# Redesigning a minibinder against an Aeromonas caviae methyl-accepting chemotaxis protein

Target: MATMIEAIRNGTMQAVESMVQGTVMVNEGMELVRNTGNSMATIHGSTDNVLAAIDGISTSLREQSYANNEVAKSVENIAQMSERNYAAIRDVVSSVDQIQMLSEALRQSAARFRIR

Starting binder: SSPKEEFISLLEQFIPAWKKHIKLSYELLAQAKDLAAAIIKVLRRLAGDDKKLQAKVDQLEKDSNAMHDGVEAGLNMAEKDYEGFKAFLAELKS

Here is the predicted structure of the unmutated complex.
Amino acid sequence: MATMIEAIRNGTMQAVESMVQGTVMVNEGMELVRNTGNSMATIHGSTDNVLAAIDGISTSLREQSYANNEVAKSVENIAQMSERNYAAIRDVVSSVDQIQMLSEALRQSAARFRIR
Amino acid sequence: SSPKEEFISLLEQFIPAWKKHIKLSYELLAQAKDLAAAIIKVLRRLAGDDKKLQAKVDQLEKDSNAMHDGVEAGLNMAEKDYEGFKAFLAELKS
Repeated sequence: MATMIEAIRNGTMQAVESMVQGTVMVNEGMELVRNTGNSMATIHGSTDNVLAAIDGISTSLREQSYANNEVAKSVENIAQMSERNYAAIRDVVSSVDQIQMLSEALRQSAARFRIR
Repeated sequence: SSPKEEFISLLEQFIPAWKKHIKLSYELLAQAKDLAAAIIKVLRRLAGDDKKLQAKVDQLEKDSNAMHDGVEAGLNMAEKDYEGFKAFLAELKS
């Protein structure tokens, strides 16, 4: 009787300890998500600044001779690459939102375990 | 369902979302590197023989490379965490 009760108690404590470990892992993962999100926000802001500069450069190049034709082609390619980059940023932001929602749910689930 | 089963269910959703984020972030990083390279190529052509402008482009390239290296290092760490999350889930289910 006492040995069975001790085994159940040890199993329960092990489960709680595992969930505490899970909370630590989620918290560390949230730090990585924040760092990645900050880096993506920097990339996004840089991309917007570049798009504005490209528009100004493109206008200026149209007023110059055809000798700048290769630069004009490069600017058009940059505009296409920027469109793809913007779409990718939106996808990454969406994935960050999903991770943050699930991380919050995991944290709350683990906290309920620790309290009870 | 039990609190343990609830936590496992959430972790089973979290892990694929984490992997998807890593995949999308590597794809974004590759596209950002290509865009930066294309921009720098144009800026070097416009700078021509102007040593002061070329030095500014050099600094922009260095700053861009440092930012991309930082993102890549973060993604490499996130990849290690993905493997850790999978191992942890397997441990919880055993």

All structures and outcomes here are computed predictions, not measurements of binding.

## Round 1: Phe7Trp, Ile39Ala, Phe88Tyr

Changing the binder's phenylalanine 7 to tryptophan, isoleucine 39 to alanine and phenylalanine 88 to tyrosine leaves predicted binding about the same. In the binder's first helix, Trp7 still lies against target Leu106 and Ala110 but loses Met19, while the shorter Ala39 keeps target Val50 but loses Ile78. In its second helix, Tyr88 adds a hydrogen bond to the backbone of target Ser18. Gains and losses may cancel, and the starting design remains the running best.

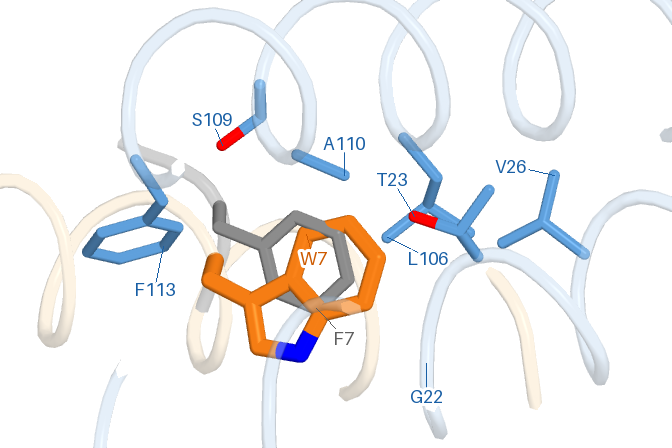
Phe7Trp near target Gly22, Leu106, Ser109 and Ala110, with the old side chain gray, the new one orange and target residues blue. Throughout, dashed lines are the polar contacts of just the one model drawn; the discussion ignores those that don't recur across predictions.

## Round 2: Leu11Gly, Ala17Ser

Replacing leucine 11 with glycine and alanine 17 with serine is predicted to impair binding. The original binder residues rest against target Leu106 and Gln98, respectively, but the variant cannot be placed reliably. Glycine removes a hydrophobic side chain, and both replacements favor helices less, which may weaken the first helix. Neither is kept.

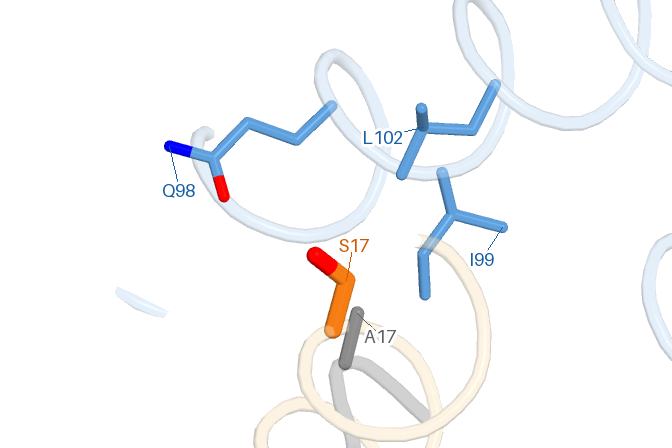
Ala17Ser beside target Gln98, Ile99 and Leu102.

## Round 3: Leu10Pro, Gln13Phe

With leucine 10 changed to proline and glutamine 13 to phenylalanine, the binder is predicted to bind more weakly. Its Leu10 normally covers target Ala105 and Leu106, and its Gln13 meets target Leu102. The variant's position is uncertain, so new contacts cannot be assigned. Proline, which interrupts a helix's backbone hydrogen bonds, is a plausible but unproven cause. The running best stands.

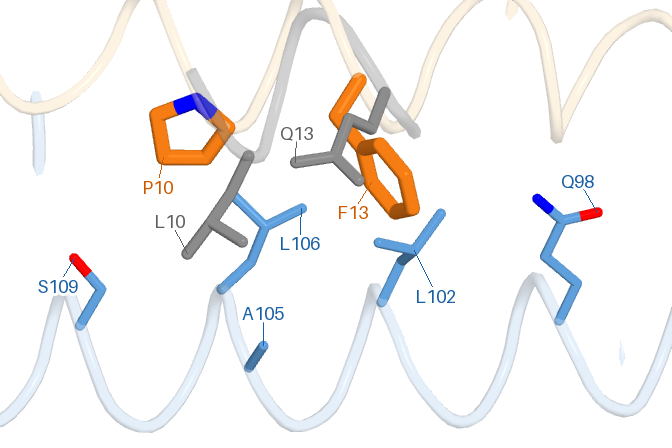
Leu10Pro and Gln13Phe laid onto the earlier design's pose, near target Leu102, Ala105 and Leu106.

## Round 4: Phe7Ile, Leu10Gln

Changing phenylalanine 7 to isoleucine and leucine 10 to glutamine is predicted to impair binding. The binder's Phe7 spans target Met19, Gly22, Leu106, Ser109 and Ala110, with its Leu10 alongside. No dependable arrangement emerges for the variant. A smaller side chain and a polar one probably cover this largely nonpolar patch less well, and both are dropped.

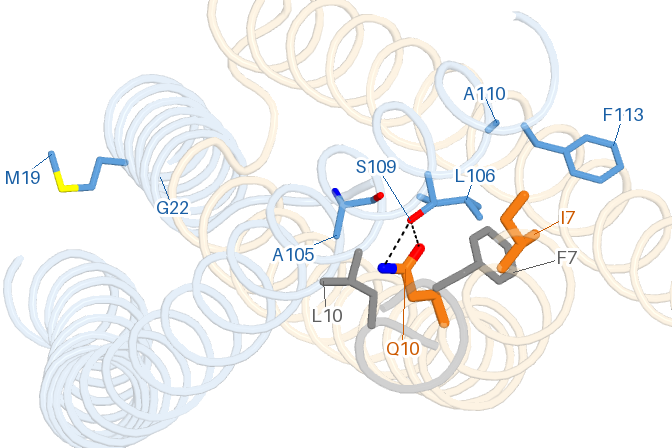
Phe7Ile and Leu10Gln near target Met19, Ala105, Leu106 and Ala110.

## Round 5: Ala32Asp, Met67Phe

Replacing alanine 32 with aspartate and methionine 67 with phenylalanine is predicted to improve binding. In the binder's first helix, Ala32 only grazes target Ile43 and Asn85, whereas Asp32 accepts a hydrogen bond from Asn85. In its second, Phe67 keeps methionine's contact with target Ile43 and trades Thr42 for Ser39. Either the polar pairing or the ring's broad nonpolar face could be responsible. This variant becomes the running best.

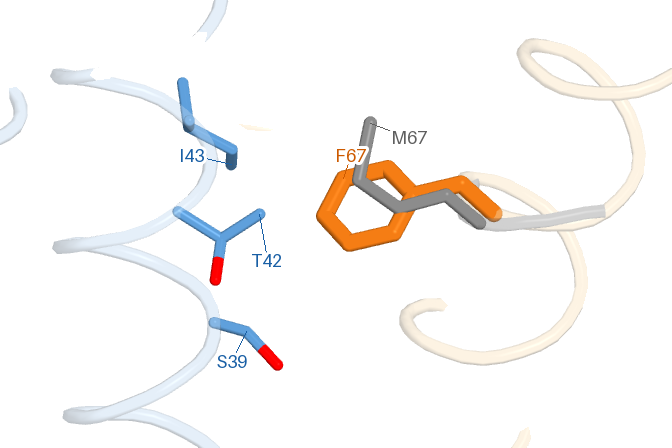
Met67Phe beside target Ser39, Thr42 and Ile43.

## Round 6: Leu11Ile, Leu28Thr, Val42Arg

Together, leucine 11 to isoleucine, leucine 28 to threonine and valine 42 to arginine are predicted to impair binding severely. The binder's Leu11 touches target Leu106, its Leu28 nestles among target Met40, Ala88, Ile89 and Val92, and its Val42 skims target Ser74 and Ile78. The variant has no reliable placement. Short, polar threonine may fill Leu28's site poorly, although a bulky charge at 42 or altered branching at 11 could also contribute. All are discarded.

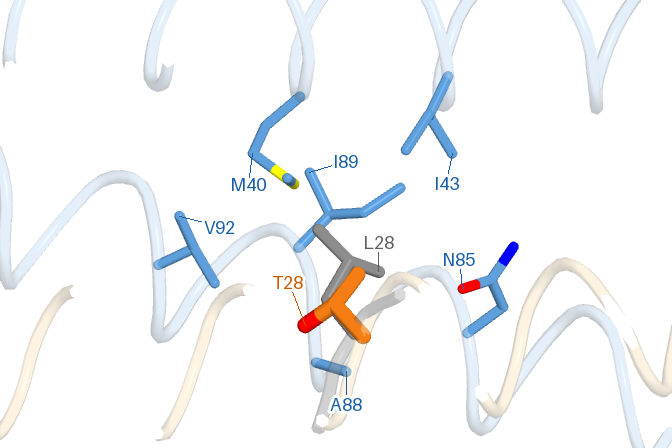
Leu28Thr among target Met40, Ala88, Ile89 and Val92.

## Round 7: Leu11Glu, Asp34Leu

The binder is predicted to bind more weakly after changing leucine 11 to glutamate and aspartate 34 to leucine. Its Glu11 still reaches target Leu106, while position 34 stays marginal to target Met81. Binder Asp32 also gains contact with target Ile43. Placing a charge against leucine is a likely cost, even though that contact survives. The running best is unchanged.

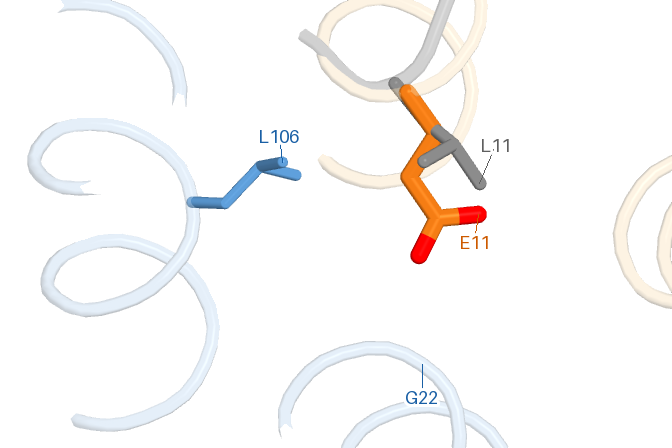
Leu11Glu near target Gly22 and Leu106.

## Round 8: Phe14Tyr, His21Phe, Gln31Trp

Changing phenylalanine 14 to tyrosine, histidine 21 to phenylalanine and glutamine 31 to tryptophan has little effect on predicted binding. The binder's Tyr14 gains a hydrogen bond to target Ser103 but loses Val26. Its Phe21 gives up histidine's hydrogen bond to target Ser95 and reaches Val33, Thr36, Val92 and Val96, while its Trp31 settles against target Arg84. These exchanges may balance out, and none is retained.

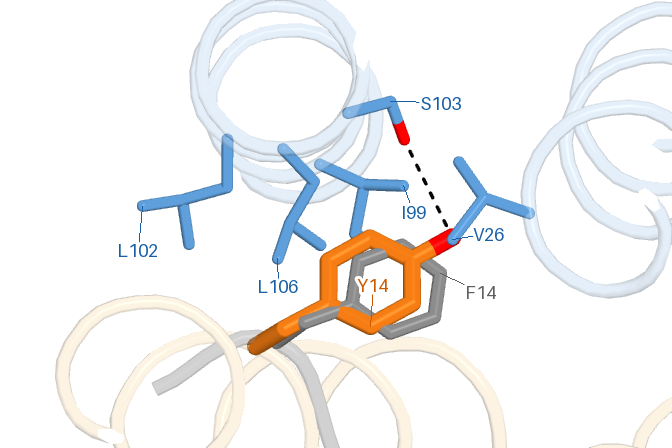
Phe14Tyr among target Val26, Ile99, Leu102, Ser103 and Leu106.

## Round 9: Arg45Ala, Met77Gln, Phe88Leu

Predicted binding is essentially unchanged by arginine 45 to alanine, methionine 77 to glutamine and phenylalanine 88 to leucine. Binder position 45 loses target Val71, and position 88 moves from target Ser18 and Met19 to Gly22. In the binder's second helix, Gln77 rests on target Leu32, which methionine only brushes. The combination appears tolerated but is not carried forward.

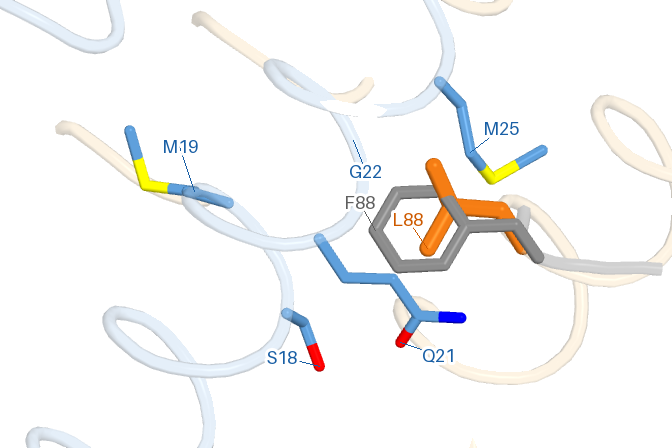
Phe88Leu near target Ser18, Met19, Gly22 and Met25.

## Round 10: His21Asn, Ser25Gly, Gln31Met

Replacing histidine 21 with asparagine, serine 25 with glycine and glutamine 31 with methionine is predicted to impair binding. The binder's Asn21 preserves the hydrogen bond to target Ser95, position 25 still only skirts target Val92, and Met31 makes closer contact with target Arg84 and Ala88. These contacts do not explain the decline, though glycine may loosen the helix. The variant is set aside.

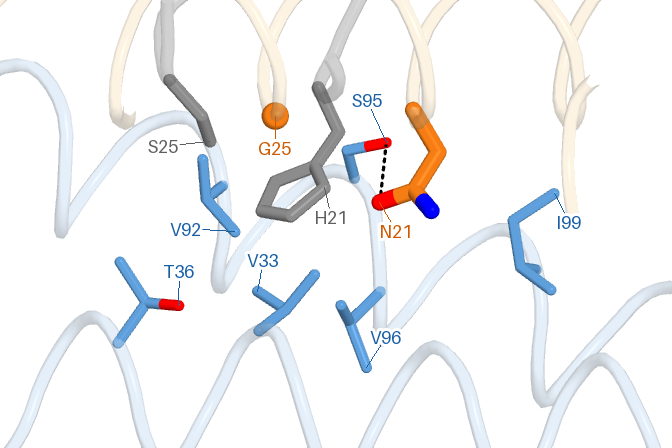
His21Asn and Ser25Gly near target Val92, Ser95 and Ile99.

## Round 11: Pro16Ala, Met77Gln

With proline 16 changed to alanine and methionine 77 to glutamine, the binder is predicted to bind more tightly. Neither residue at binder position 16 contacts the target steadily, but alanine may make the first helix more regular. Binder Gln77 again lies closer against target Leu32 than methionine does. It brought no net gain with different partners in round 9, so the credit remains uncertain. Both replacements enter the running best.

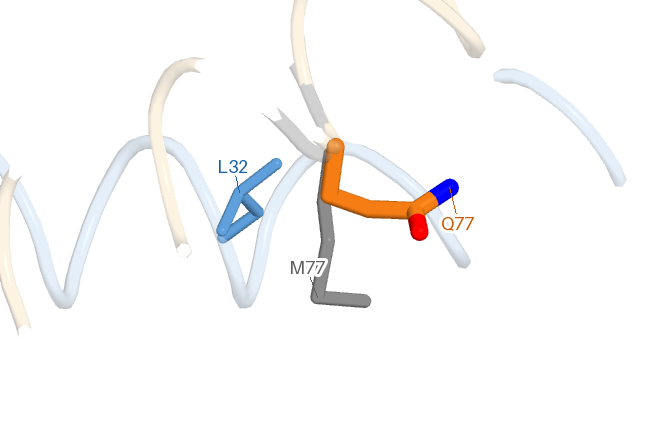
Met77Gln beside target Leu32.

## Round 12: Gln13Leu, Arg45Asp, Gly84Arg

Changing glutamine 13 to leucine, arginine 45 to aspartate and glycine 84 to arginine leaves predicted binding much as it was. The binder's Leu13 keeps target Leu102, its Asp45 loses a faint contact with target Glu70, and its Arg84 forms a salt bridge with target Glu28. Elsewhere, binder His21 and Ile39 lose target Thr36 and Ile54, respectively, perhaps offsetting the new charge pair. The running best stays.

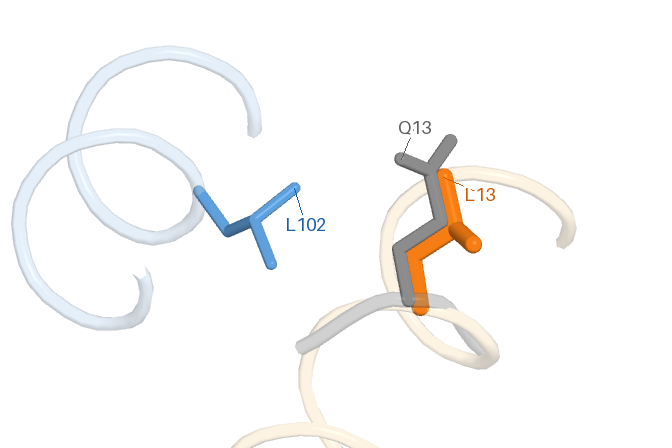
Gln13Leu beside target Leu102.

## Round 13: Ser25Gly, Glu72Asp

Replacing serine 25 with glycine and glutamate 72 with aspartate is predicted to impair binding. The binder's Ser25 lightly touches target Thr36, Met40 and Val92, and glycine keeps only the last. Position 72 has no lasting target contact in either form. Together with round 10, this casts suspicion on Gly25, although aspartate also favors helices less than glutamate. Neither is adopted.

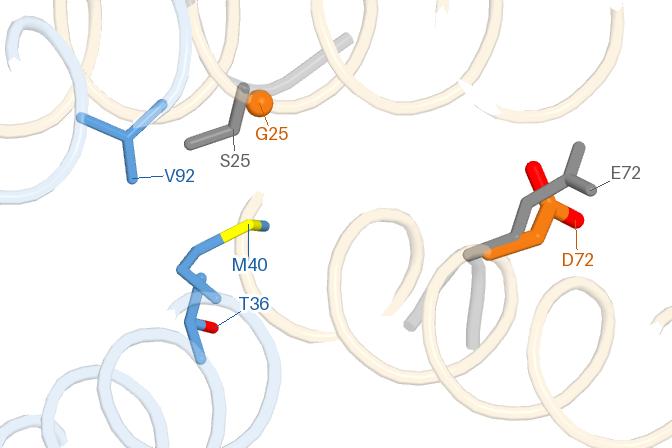
Ser25Gly and Glu72Asp, shown with target Thr36, Met40 and Val92.

## Round 14: Gln31Leu, Phe67Trp, Lys80Val

Changing glutamine 31 to leucine, phenylalanine 67 to tryptophan and lysine 80 to valine is predicted to improve binding. The binder's Trp67 meets the same target Ser39 and Ile43, its Leu31 remains at the fringe of target Arg84, Asn85 and Ala88, and position 80 stays out of steady contact. The larger ring may cover more surface, but the unchanged contacts offer no clear explanation. All three join the running best.

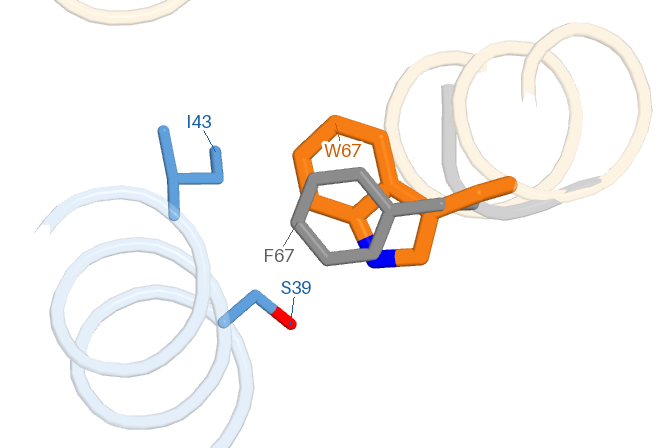
Phe67Trp against target Ser39 and Ile43.

## Round 15: Ala17Leu, His21Asn, Gly84Tyr

A binder combining alanine 17 to leucine, histidine 21 to asparagine and glycine 84 to tyrosine is predicted to bind much more weakly. Its Leu17 extends beyond target Gln98 to Ile99 and Leu102, its Asn21 keeps the hydrogen bond to target Ser95, and its Tyr84 leans on target Met25. Binder Arg45 even gains a salt bridge with target Glu70. The added contacts leave the loss unexplained, although Asn21 also appears in round 10's decline. The variant is rejected.

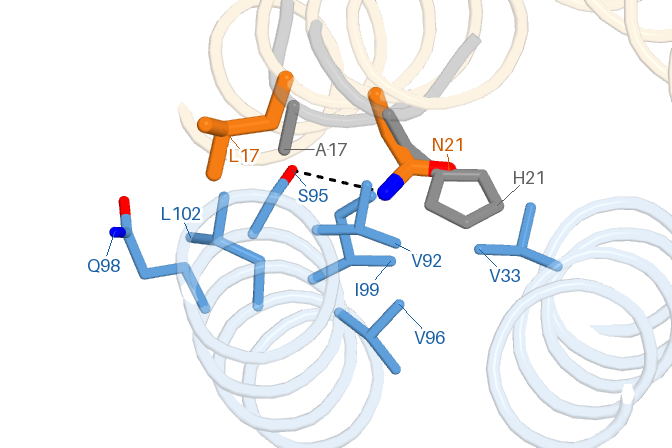
His21Asn and Ala17Leu near target Ser95, Gln98, Ile99 and Leu102.

## Round 16: Arg45Met, Asp81Asn

Arginine 45 to methionine and aspartate 81 to asparagine make little difference to predicted binding. The binder's Met45 keeps target Val71 and adds Glu70, while position 81 remains barely within reach of target Gly29 and Leu32. Neither binder charge seems essential, and the running best is retained.

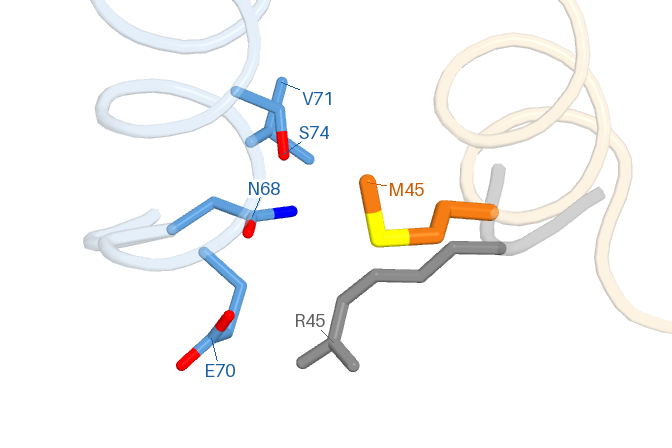
Arg45Met near target Glu70, Val71 and Ser74.

## Round 17: Phe14Trp, Ala17His, Leu46Lys

Replacing phenylalanine 14 with tryptophan, alanine 17 with histidine and leucine 46 with lysine is predicted to impair binding. The binder's Trp14 trades target Val26 for Gly29 and hydrogen bonds to Ser103. Its His17 adds target Leu102, and its Lys46 loses a slight contact with target Val71. On the binder's second helix, Gln77, Phe85 and Phe88 lose target Leu32, Val26 and Ser18, respectively, suggesting that added bulk displaces that helix. None of the replacements is kept.

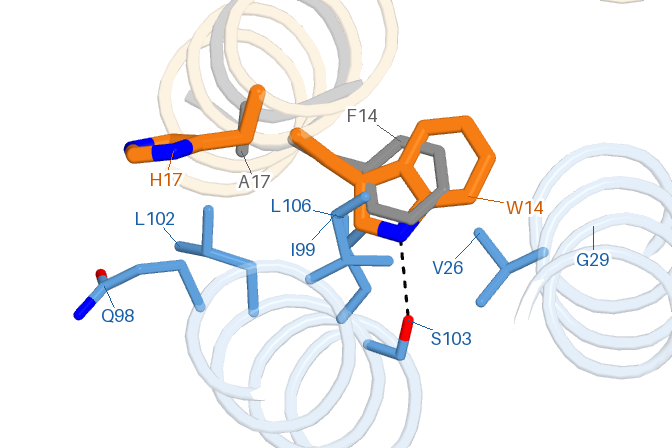
Phe14Trp and Ala17His near target Val26, Gly29, Gln98, Leu102 and Ser103.

## Round 18: Ser25Ile, Leu28Val, Arg45Met

Changing serine 25 to isoleucine, leucine 28 to valine and arginine 45 to methionine is predicted to impair binding sharply. The binder's Ile25 presses against target Thr36 and Val92, while its shorter Val28 loses Val92. Its Met45 contacts target Glu70 and Val71 as in round 16, where it was tolerated. That points toward crowding at 25 or underfilling at 28, where both new side chains also branch close to the helix backbone. The running best holds.

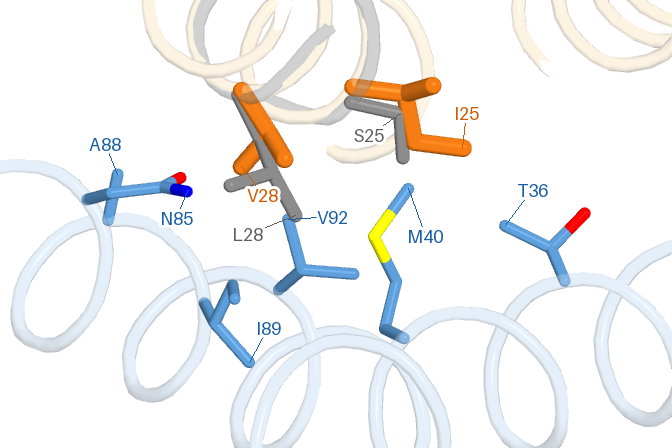
Leu28Val and Ser25Ile among target Thr36, Met40, Ala88, Ile89 and Val92.

## The resulting design

The best design comes from round 14 and carries Ala16, Leu31, Asp32, Trp67, Gln77 and Val80. It is predicted to bind much more tightly than the starting binder, with a confidently modelled interface.

Final binder: SSPKEEFISLLEQFIAAWKKHIKLSYELLALDKDLAAAIIKVLRRLAGDDKKLQAKVDQLEKDSNAWHDGVEAGLNQAEVDYEGFKAFLAELKS

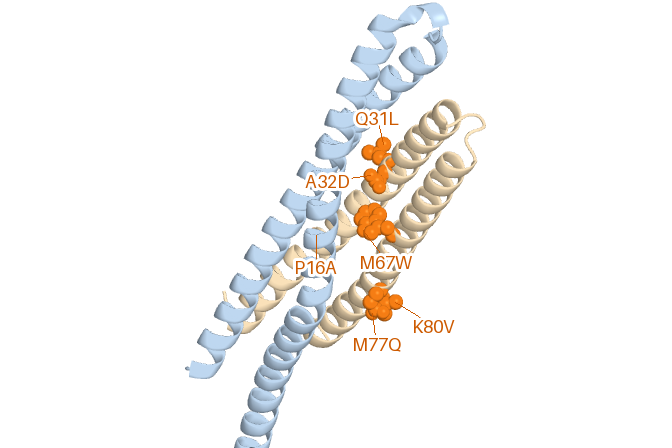
The final complex, with the target pale blue, the binder pale orange and side chains that differ from the start as orange spheres.

## What the predictions favor

The predictions favor a long hydrophobic face on the binder's first helix. Its Phe7, Leu10, Leu11 and Phe14 surround target Leu106, and its Trp18 meets target Val33 and Ile99. Further along, binder Leu28 fills the site between target Met40 and Val92, and binder Leu35, Ala38, Ile39 and Val42 line the stretch around target Ile78 and Met81. The second helix contributes aromatic rings, with Trp67 on target Ile43 and Phe85 and Phe88 on target Met25.

The favored polar pairs are binder Glu6 with target Arg112, binder His21 with target Ser95, and binder Asp32 with target Asn85. Binder position 45 appears to accept varied side chains.

Since every round combines replacements, cautions about single positions remain inferences. The predictions argue against proline or glycine replacements within the first helix, losing leucine at 10, 11 or 28, replacing Ala17, and asparagine at 21. Extra contacts alone do not assure tighter predicted binding, so the favored approach preserves the helices and matches each side chain to the space available.